Nanobody mutants against an XRE family transcriptional regulator

The target is an XRE family transcriptional regulator from Bacillota.

Target sequence: MSELLGRRLRALRRLKRLTQHDLASEVGISVSMLSTIERGSKYPRVDLIKKFARVLDVPLEDLFVLPENNVAKHS

Starting nanobody, numbered sequentially along its chain: EVKLVESGGGLVQPGGSLRLSCAASGFTISNYIMGWYRQTPGKQRDLVADILSPWFINYGDSVKGRFTISRDNTKNTVYLQMNSLKPEDTAVYYCAAFTLTRSQKDYWGQGTQVTVSS

A model of the two together, with the target as the first chain:
Amino acid sequence: MSELLGRRLRALRRLKRLTQHDLASEVGISVSMLSTIERGSKYPRVDLIKKFARVLDVPLEDLFVLPENNVAKHS
Amino acid sequence: EVKLVESGGGLVQPGGSLRLSCAASGFTISNYIMGWYRQTPGKQRDLVADILSPWFINYGDSVKGRFTISRDNTKNTVYLQMNSLKPEDTAVYYCAAFTLTRSQKDYWGQGTQVTVSS
């Protein structure tokens, strides 16, 4: 289950003030697929994960929250 | 020198099992998304499975419930247990390591042939 990644993507998208349509268009997927990914029902392939990081302008590692590291490091 | 070396491929009958191994040298796999991909002639490489941790595991739709990816960071190795093999699983299987940082590169192995034939 990829709920952690999906929640992180949604949070970052909203922080950057992007709609699902905006982000889906930028990475080249349907809005339906992005919604499925954000809910955690589908785990994106690594090449799509890298596109998300590029469009959202964050380091790739910021998309993954480990169980031992539940603190955002940007503050 | 960085290497990913796959082993465990071969010929197996339908319904059989194989376990693939991918040993990494020249880097530690702990900070990589480790994956298995497969390719048949004339087609693109398809995701079989990838793993970062027990909480970040993904499978291709056609292998869910039959294949299991695992990693052993202490042996610097990733595994693919393939059960209930079908002729459609016949392919070259590639190990891959995808970096989480900008300062490191992605790596691919040479591939190992898996053939499922009666």

All structures and outcomes here are computed rather than measured, with each effect judged by comparing predicted interfaces.

1. Problem: The starting binder, which serves as the reference, receives D50T in CDR2 and L100I and D106L in CDR3. Its placement on the target is uncertain, so the old residues have no reliable contacts. Is the mutant predicted to attach better? Solution: No, it is predicted to attach less well. Its placement is also uncertain, so contacts cannot explain the decline.

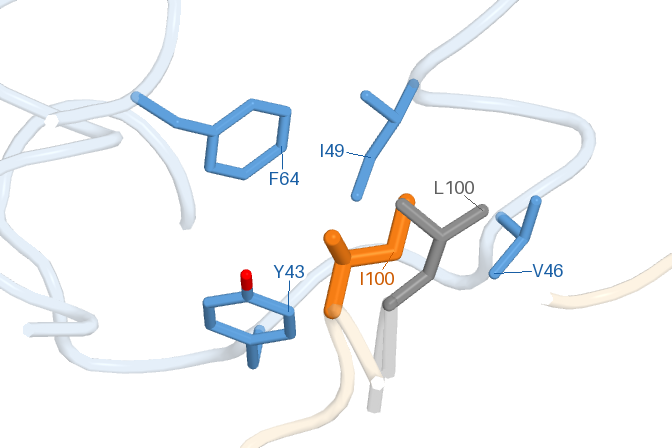
L100I with the old binder laid onto the new pose, showing the old side chain in gray, the new one in orange and target Y43, V46, I49 and F64 in blue. These views use one predicted model apiece and draw its polar contacts as dashes; the text follows the consensus of the predictions, so the two can differ.

2. Problem: N58V in CDR2 and T101Y in CDR3 replace small polar binder residues whose partners are unknown. Does predicted binding go up? Solution: No, predicted binding is worse, and the reference stays. The added hydrophobic surface yields no dependable pose from which to infer a cause.

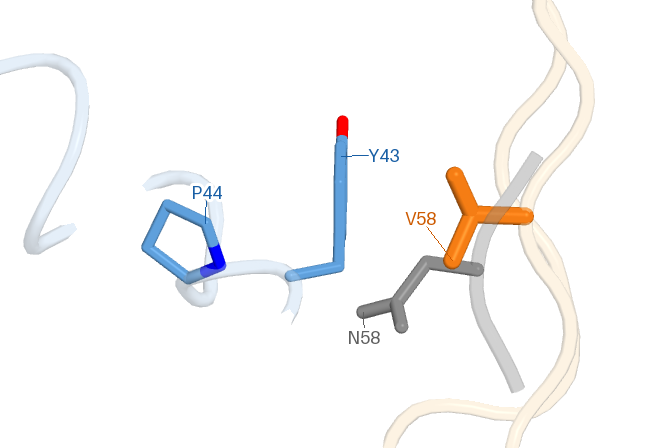
N58V beside target Y43 and P44.

3. Problem: S30R in CDR1 and W55R in CDR2 add positive charge to the binder, while F56Y adds a hydroxyl. No contacts can be assigned to the old residues. Is this mutant expected to hold on more tightly? Solution: Seemingly not; its predicted grip loosens, and it is set aside. The complex remains too uncertain to show why.

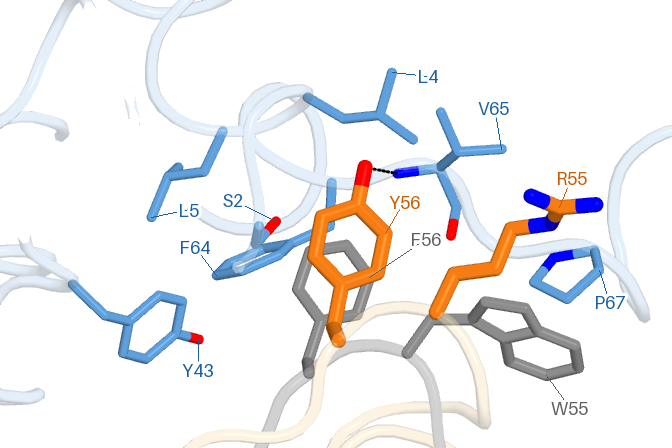
F56Y and W55R near target residues including L4, L5, Y43 and F64.

4. Problem: I33T in CDR1 and F56T in CDR2 put threonine in place of hydrophobic binder residues with no established partners. Is the predicted effect affinity-enhancing, affinity-reducing or neutral? Solution: Affinity-reducing in the prediction, so the start remains the reference. Losing nonpolar surface may matter, but there is no trustworthy pose to support that idea.

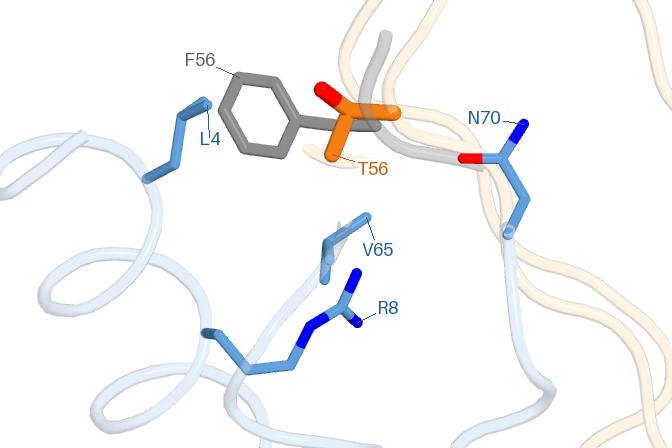
F56T with target L4, R8, V65 and N70, the old binder laid onto the new pose.

5. Problem: T99E places a negative charge in the binder's CDR3, at a threonine whose contacts are undetermined. Is the binder predicted to attach better than before? Solution: Yes, it is predicted to attach far better, and this mutant becomes the reference. The binder now has a well-defined pose, yet E99 only grazes target L60. Direct contact does not explain the gain; the glutamate may instead favor a loop shape that fits the target.

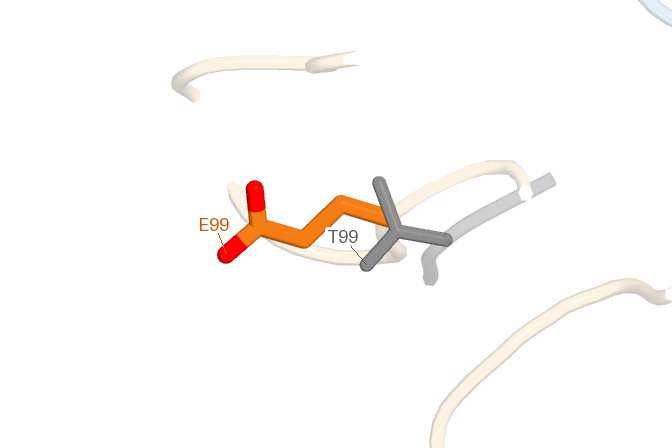
T99E, with no target residue close enough to be drawn.

6. Problem: R102I and D106L make charged CDR3 positions hydrophobic. Binder R102 forms a salt bridge with target D57, hydrogen-bonds to its backbone and lies against target V58 and P59. Binder D106 pairs with target K50. Does predicted binding improve? Solution: No, predicted binding is far worse, and the reference stands. The mutant can no longer be placed reliably. Losing complementary charges is a likely cause, though neither replacement is tested alone.

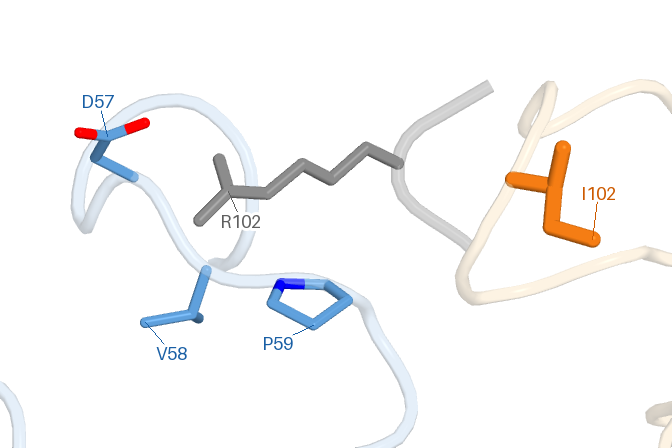
R102I laid onto the earlier design's pose, with target D57, V58 and P59.

7. Problem: Q104F replaces a binder CDR3 glutamine that hydrogen-bonds to target R54 and the backbone of target K50, while resting against both residues and target L60. Does the modelled grip tighten? Solution: Seemingly not; the modelled grip loosens greatly, so Q104 stays. F104 contacts target A53, R54 and L60, but the hydrogen bonds vanish. Binder D46 also loses its salt bridge to target R45, and binder W55 its packing against target L66. This site probably needs polar bonding that a phenyl ring cannot supply.

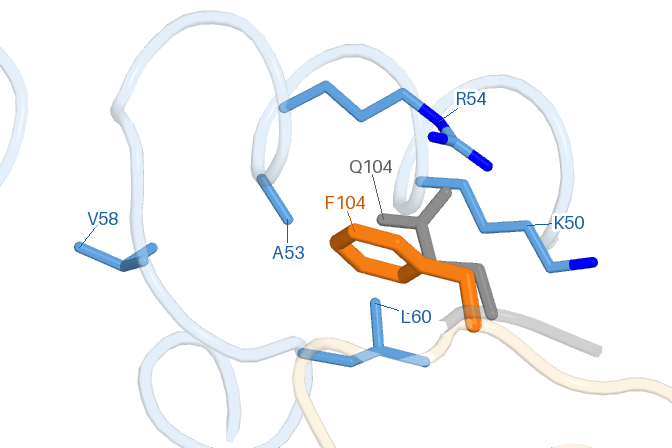
Q104F among target K50, A53, R54, V58 and L60.

8. Problem: L100V shortens a binder CDR3 leucine that makes backbone-to-backbone hydrogen bonds with target L60 and E61 and nestles against them and target F64. How should its predicted effect on affinity be classified? Solution: As strongly affinity-reducing in the prediction, so L100 is retained. V100 keeps the backbone bonds and the packing on target L60 and E61, but misses F64. Binder D46 loses its salt bridge to target R45, binder R102 its packing on target V58, and binder Q104 its bond to the target K50 backbone. Valine seems too short to seat the loop fully.

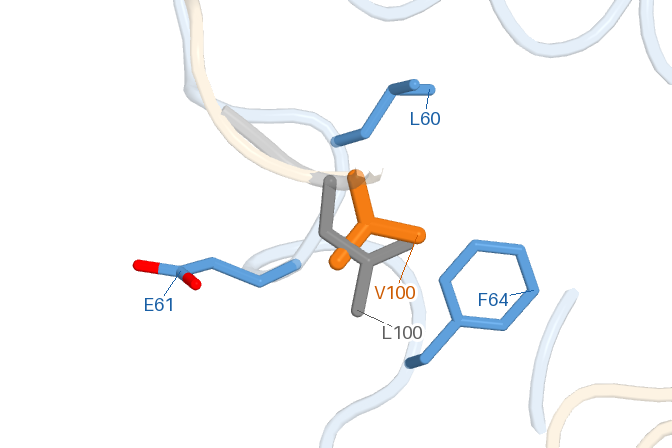
L100V with target L60, E61 and F64.

9. Problem: L100F puts an aromatic ring in place of the same binder leucine, which touches target L60, E61 and F64. Is attachment expected to improve? Solution: No, the mutant is expected to attach far less well, and the reference is unchanged. No credible pose remains. The ring may be too bulky or rigid, which, together with the valine result, suggests a site closely matched to leucine.

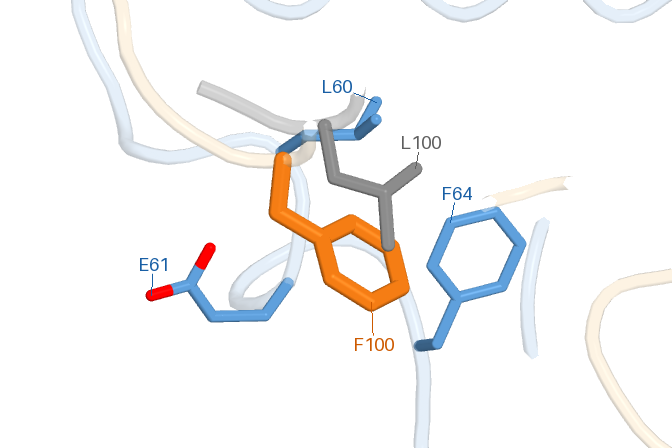
L100F with target L60, E61 and F64.

10. Problem: W55Y changes a binder CDR2 ring that rests on target L4 and L66, and D106E lengthens the CDR3 acid paired with target K50. Does computed binding go up? Solution: Yes, computed binding rises, and both replacements enter the reference. Y55 keeps the old partners and adds target P67, E106 preserves the salt bridge, and the backbone of binder Q104 gains a hydrogen bond to target K50. Keeping the chemistry while adjusting size may refine the fit, but neither replacement can be credited alone.

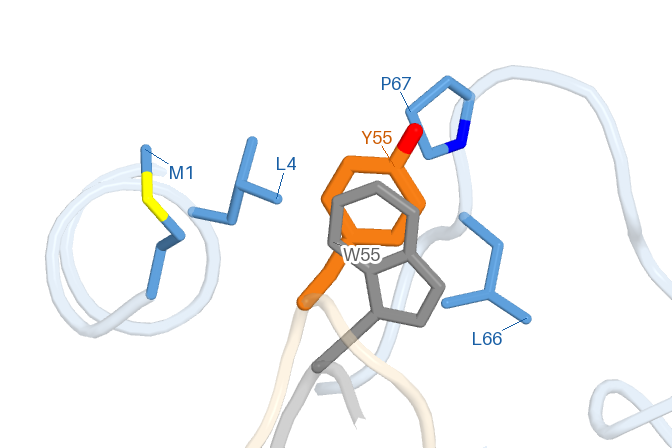
W55Y beside target M1, L4, L66 and P67.

11. Problem: The binder receives I57F in CDR2 and F98T and E106D in CDR3. I57 brushes target M1 and Y43, F98 leans on target V46, and E106 pairs with target K50. Is this mutant predicted to hold on more tightly? Solution: Seemingly yes; its predicted grip tightens, and it becomes the reference. F57 still only brushes the same residues, and T98 lightly touches target V46, K50 and L60. The restored D106 keeps the salt bridge but sits near the like charge of target D47. These contacts do not explain the improvement.

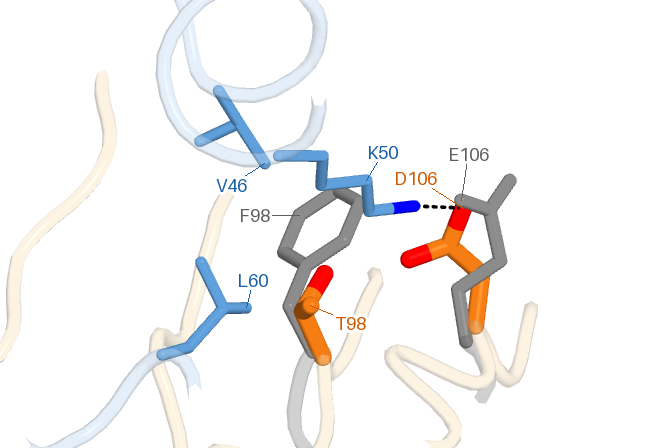
F98T and E106D with target V46, K50 and L60.

12. Problem: Y55R and D106Y alter the binder's CDR2 and CDR3. Y55 lies against target L4 and L66 and bonds through its backbone to target S2, while D106 pairs with target K50 near target D47. Is predicted affinity enhanced, reduced or unchanged? Solution: Predicted affinity is greatly reduced, and the reference stays. The pose shifts, with R55 packing against and hydrogen-bonding to target Y43, and Y106 hydrogen-bonding to target K50. Binder I33 trades target F64 for K50, binder D50 engages target V46 and K50, and binder D46 and L47 lose their interactions with target R45. The new contacts apparently cannot make up for those lost.

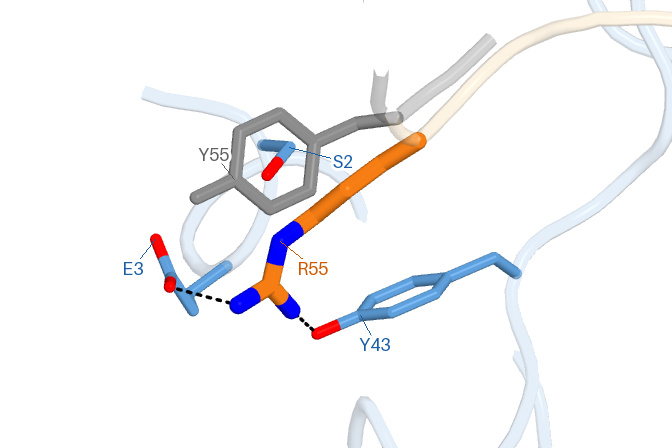
Y55R with target S2, E3 and Y43, the old binder laid onto the new pose.

13. Problem: F56Y and N58G both fall in the binder's CDR2. F56 sits among target L4, L5, F64 and L66, and N58 rests against target Y43. Does the binder attach better in the prediction? Solution: No, predicted attachment is far poorer, and neither replacement is kept. In a shifted pose, Y56 meets target Y43, I49 and F64, while G58 has no lasting partner. Binder I33, D50 and D61 gain contacts with target L60, V46 and R45, respectively, but binder D46, Y55 and L100 lose theirs with target R45, L4 and F64. A hydroxyl may suit the nonpolar patch poorly, or glycine may loosen the loop.

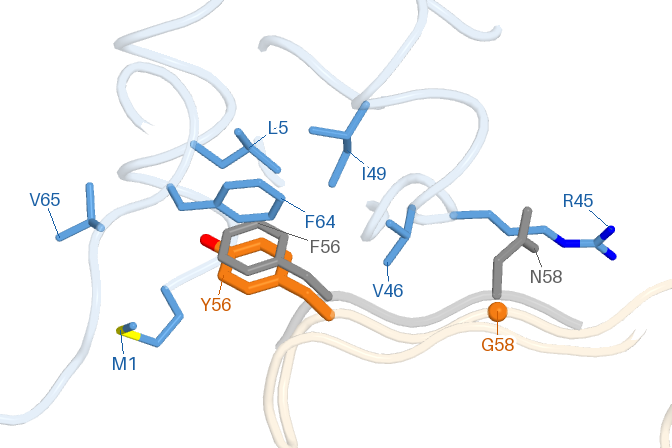
F56Y and N58G with target residues including L5, I49 and F64, the old binder laid onto the new pose.

14. Problem: T101S removes a methyl group from a binder CDR3 residue that skims target P59 and L60. Does predicted binding increase? Solution: No, predicted binding stays about the same, and the reference keeps T101. Serine makes the same faint contacts, suggesting that the methyl contributes little.

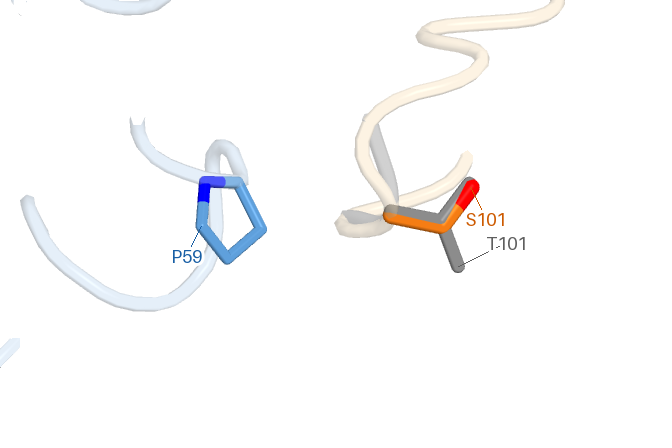
T101S beside target P59.

15. Problem: The binder receives L52W and F57Y in CDR2 and T101A in CDR3. L52 presses on target F64, F57 grazes target M1 and Y43, and T101 skims target P59 and L60. Is a tighter hold expected? Solution: Seemingly not; the expected grip loosens, and the reference stands. W52 still meets target F64, Y57 grazes only target Y43, A101 keeps the faint contacts, and binder T98 now packs against target V46. These modest differences give no clear reason for the decline.

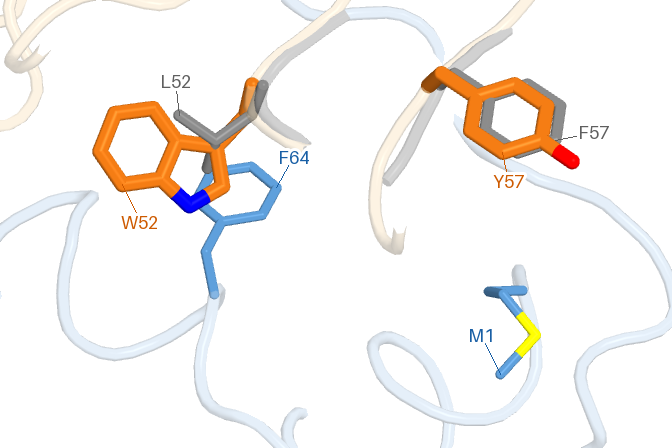
F57Y and L52W with target M1 and F64.

16. Problem: I33V trims a binder CDR1 residue lying against target V46 and F64, and N58E puts a charge where CDR2 meets target Y43. Is the mutant predicted to be affinity-enhancing, affinity-reducing or neutral? Solution: It is predicted to be strongly affinity-reducing and is not carried forward. Its placement becomes unreliable. Reduced hydrophobic packing or a poorly accommodated charge could be responsible, but their effects cannot be separated.

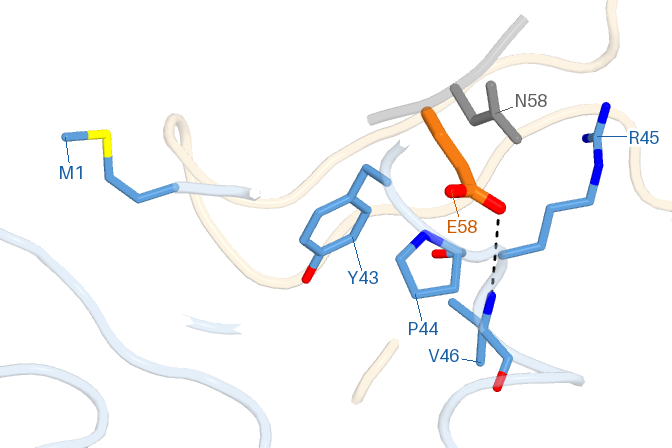
N58E near target M1, Y43, P44, R45 and V46.

The best design overall is mutant 11, which ranks far above the start in predicted binding. It carries W55Y, I57F, F98T and T99E, with position 106 back at aspartate.

Its sequence: EVKLVESGGGLVQPGGSLRLSCAASGFTISNYIMGWYRQTPGKQRDLVADILSPYFFNYGDSVKGRFTISRDNTKNTVYLQMNSLKPEDTAVYYCAATELTRSQKDYWGQGTQVTVSS

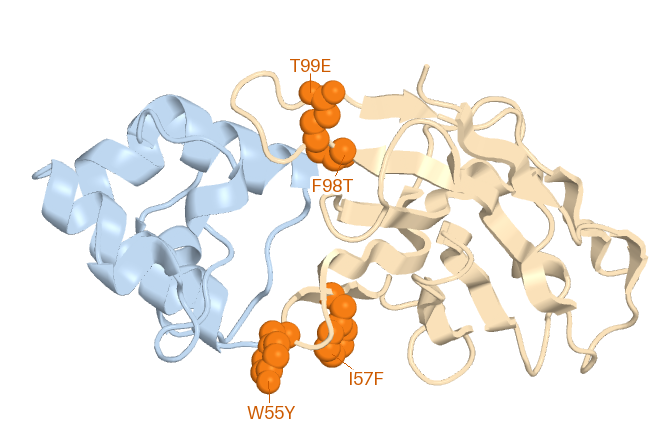
The whole final complex, with the target in pale blue, the binder in pale orange and side chains that differ from the start as orange spheres.

The predictions favor a binder that covers the target's nonpolar surface with well-fitted side chains. Binder I33, L52, F56 and L100 converge on target F64, while the rings of binder Y55 and F56 cover target L4 and L66. Leucine is preferred at binder position 100, where the backbone also bonds to target L60 and E61.

Around this core, the predictions favor complementary polar groups: binder R102 opposite target D57, an acid at binder 106 opposite target K50, and the amide of binder Q104 by target K50 and R54. Binder framework residues D46 and L47 engage target R45, and binder N58 rests on target Y43. Glutamate at binder 99 is strongly favored over threonine despite scant contact, whereas position 101 accepts threonine or serine.

The clearest things to avoid in the binder are valine or phenylalanine at 100 and phenylalanine at 104. With less certainty, because the replacements came in combinations, the predictions also disfavor removing the charges at 102 and 106, shrinking I33, making F56 more polar, placing arginine at 55, and placing glycine or glutamate at 58.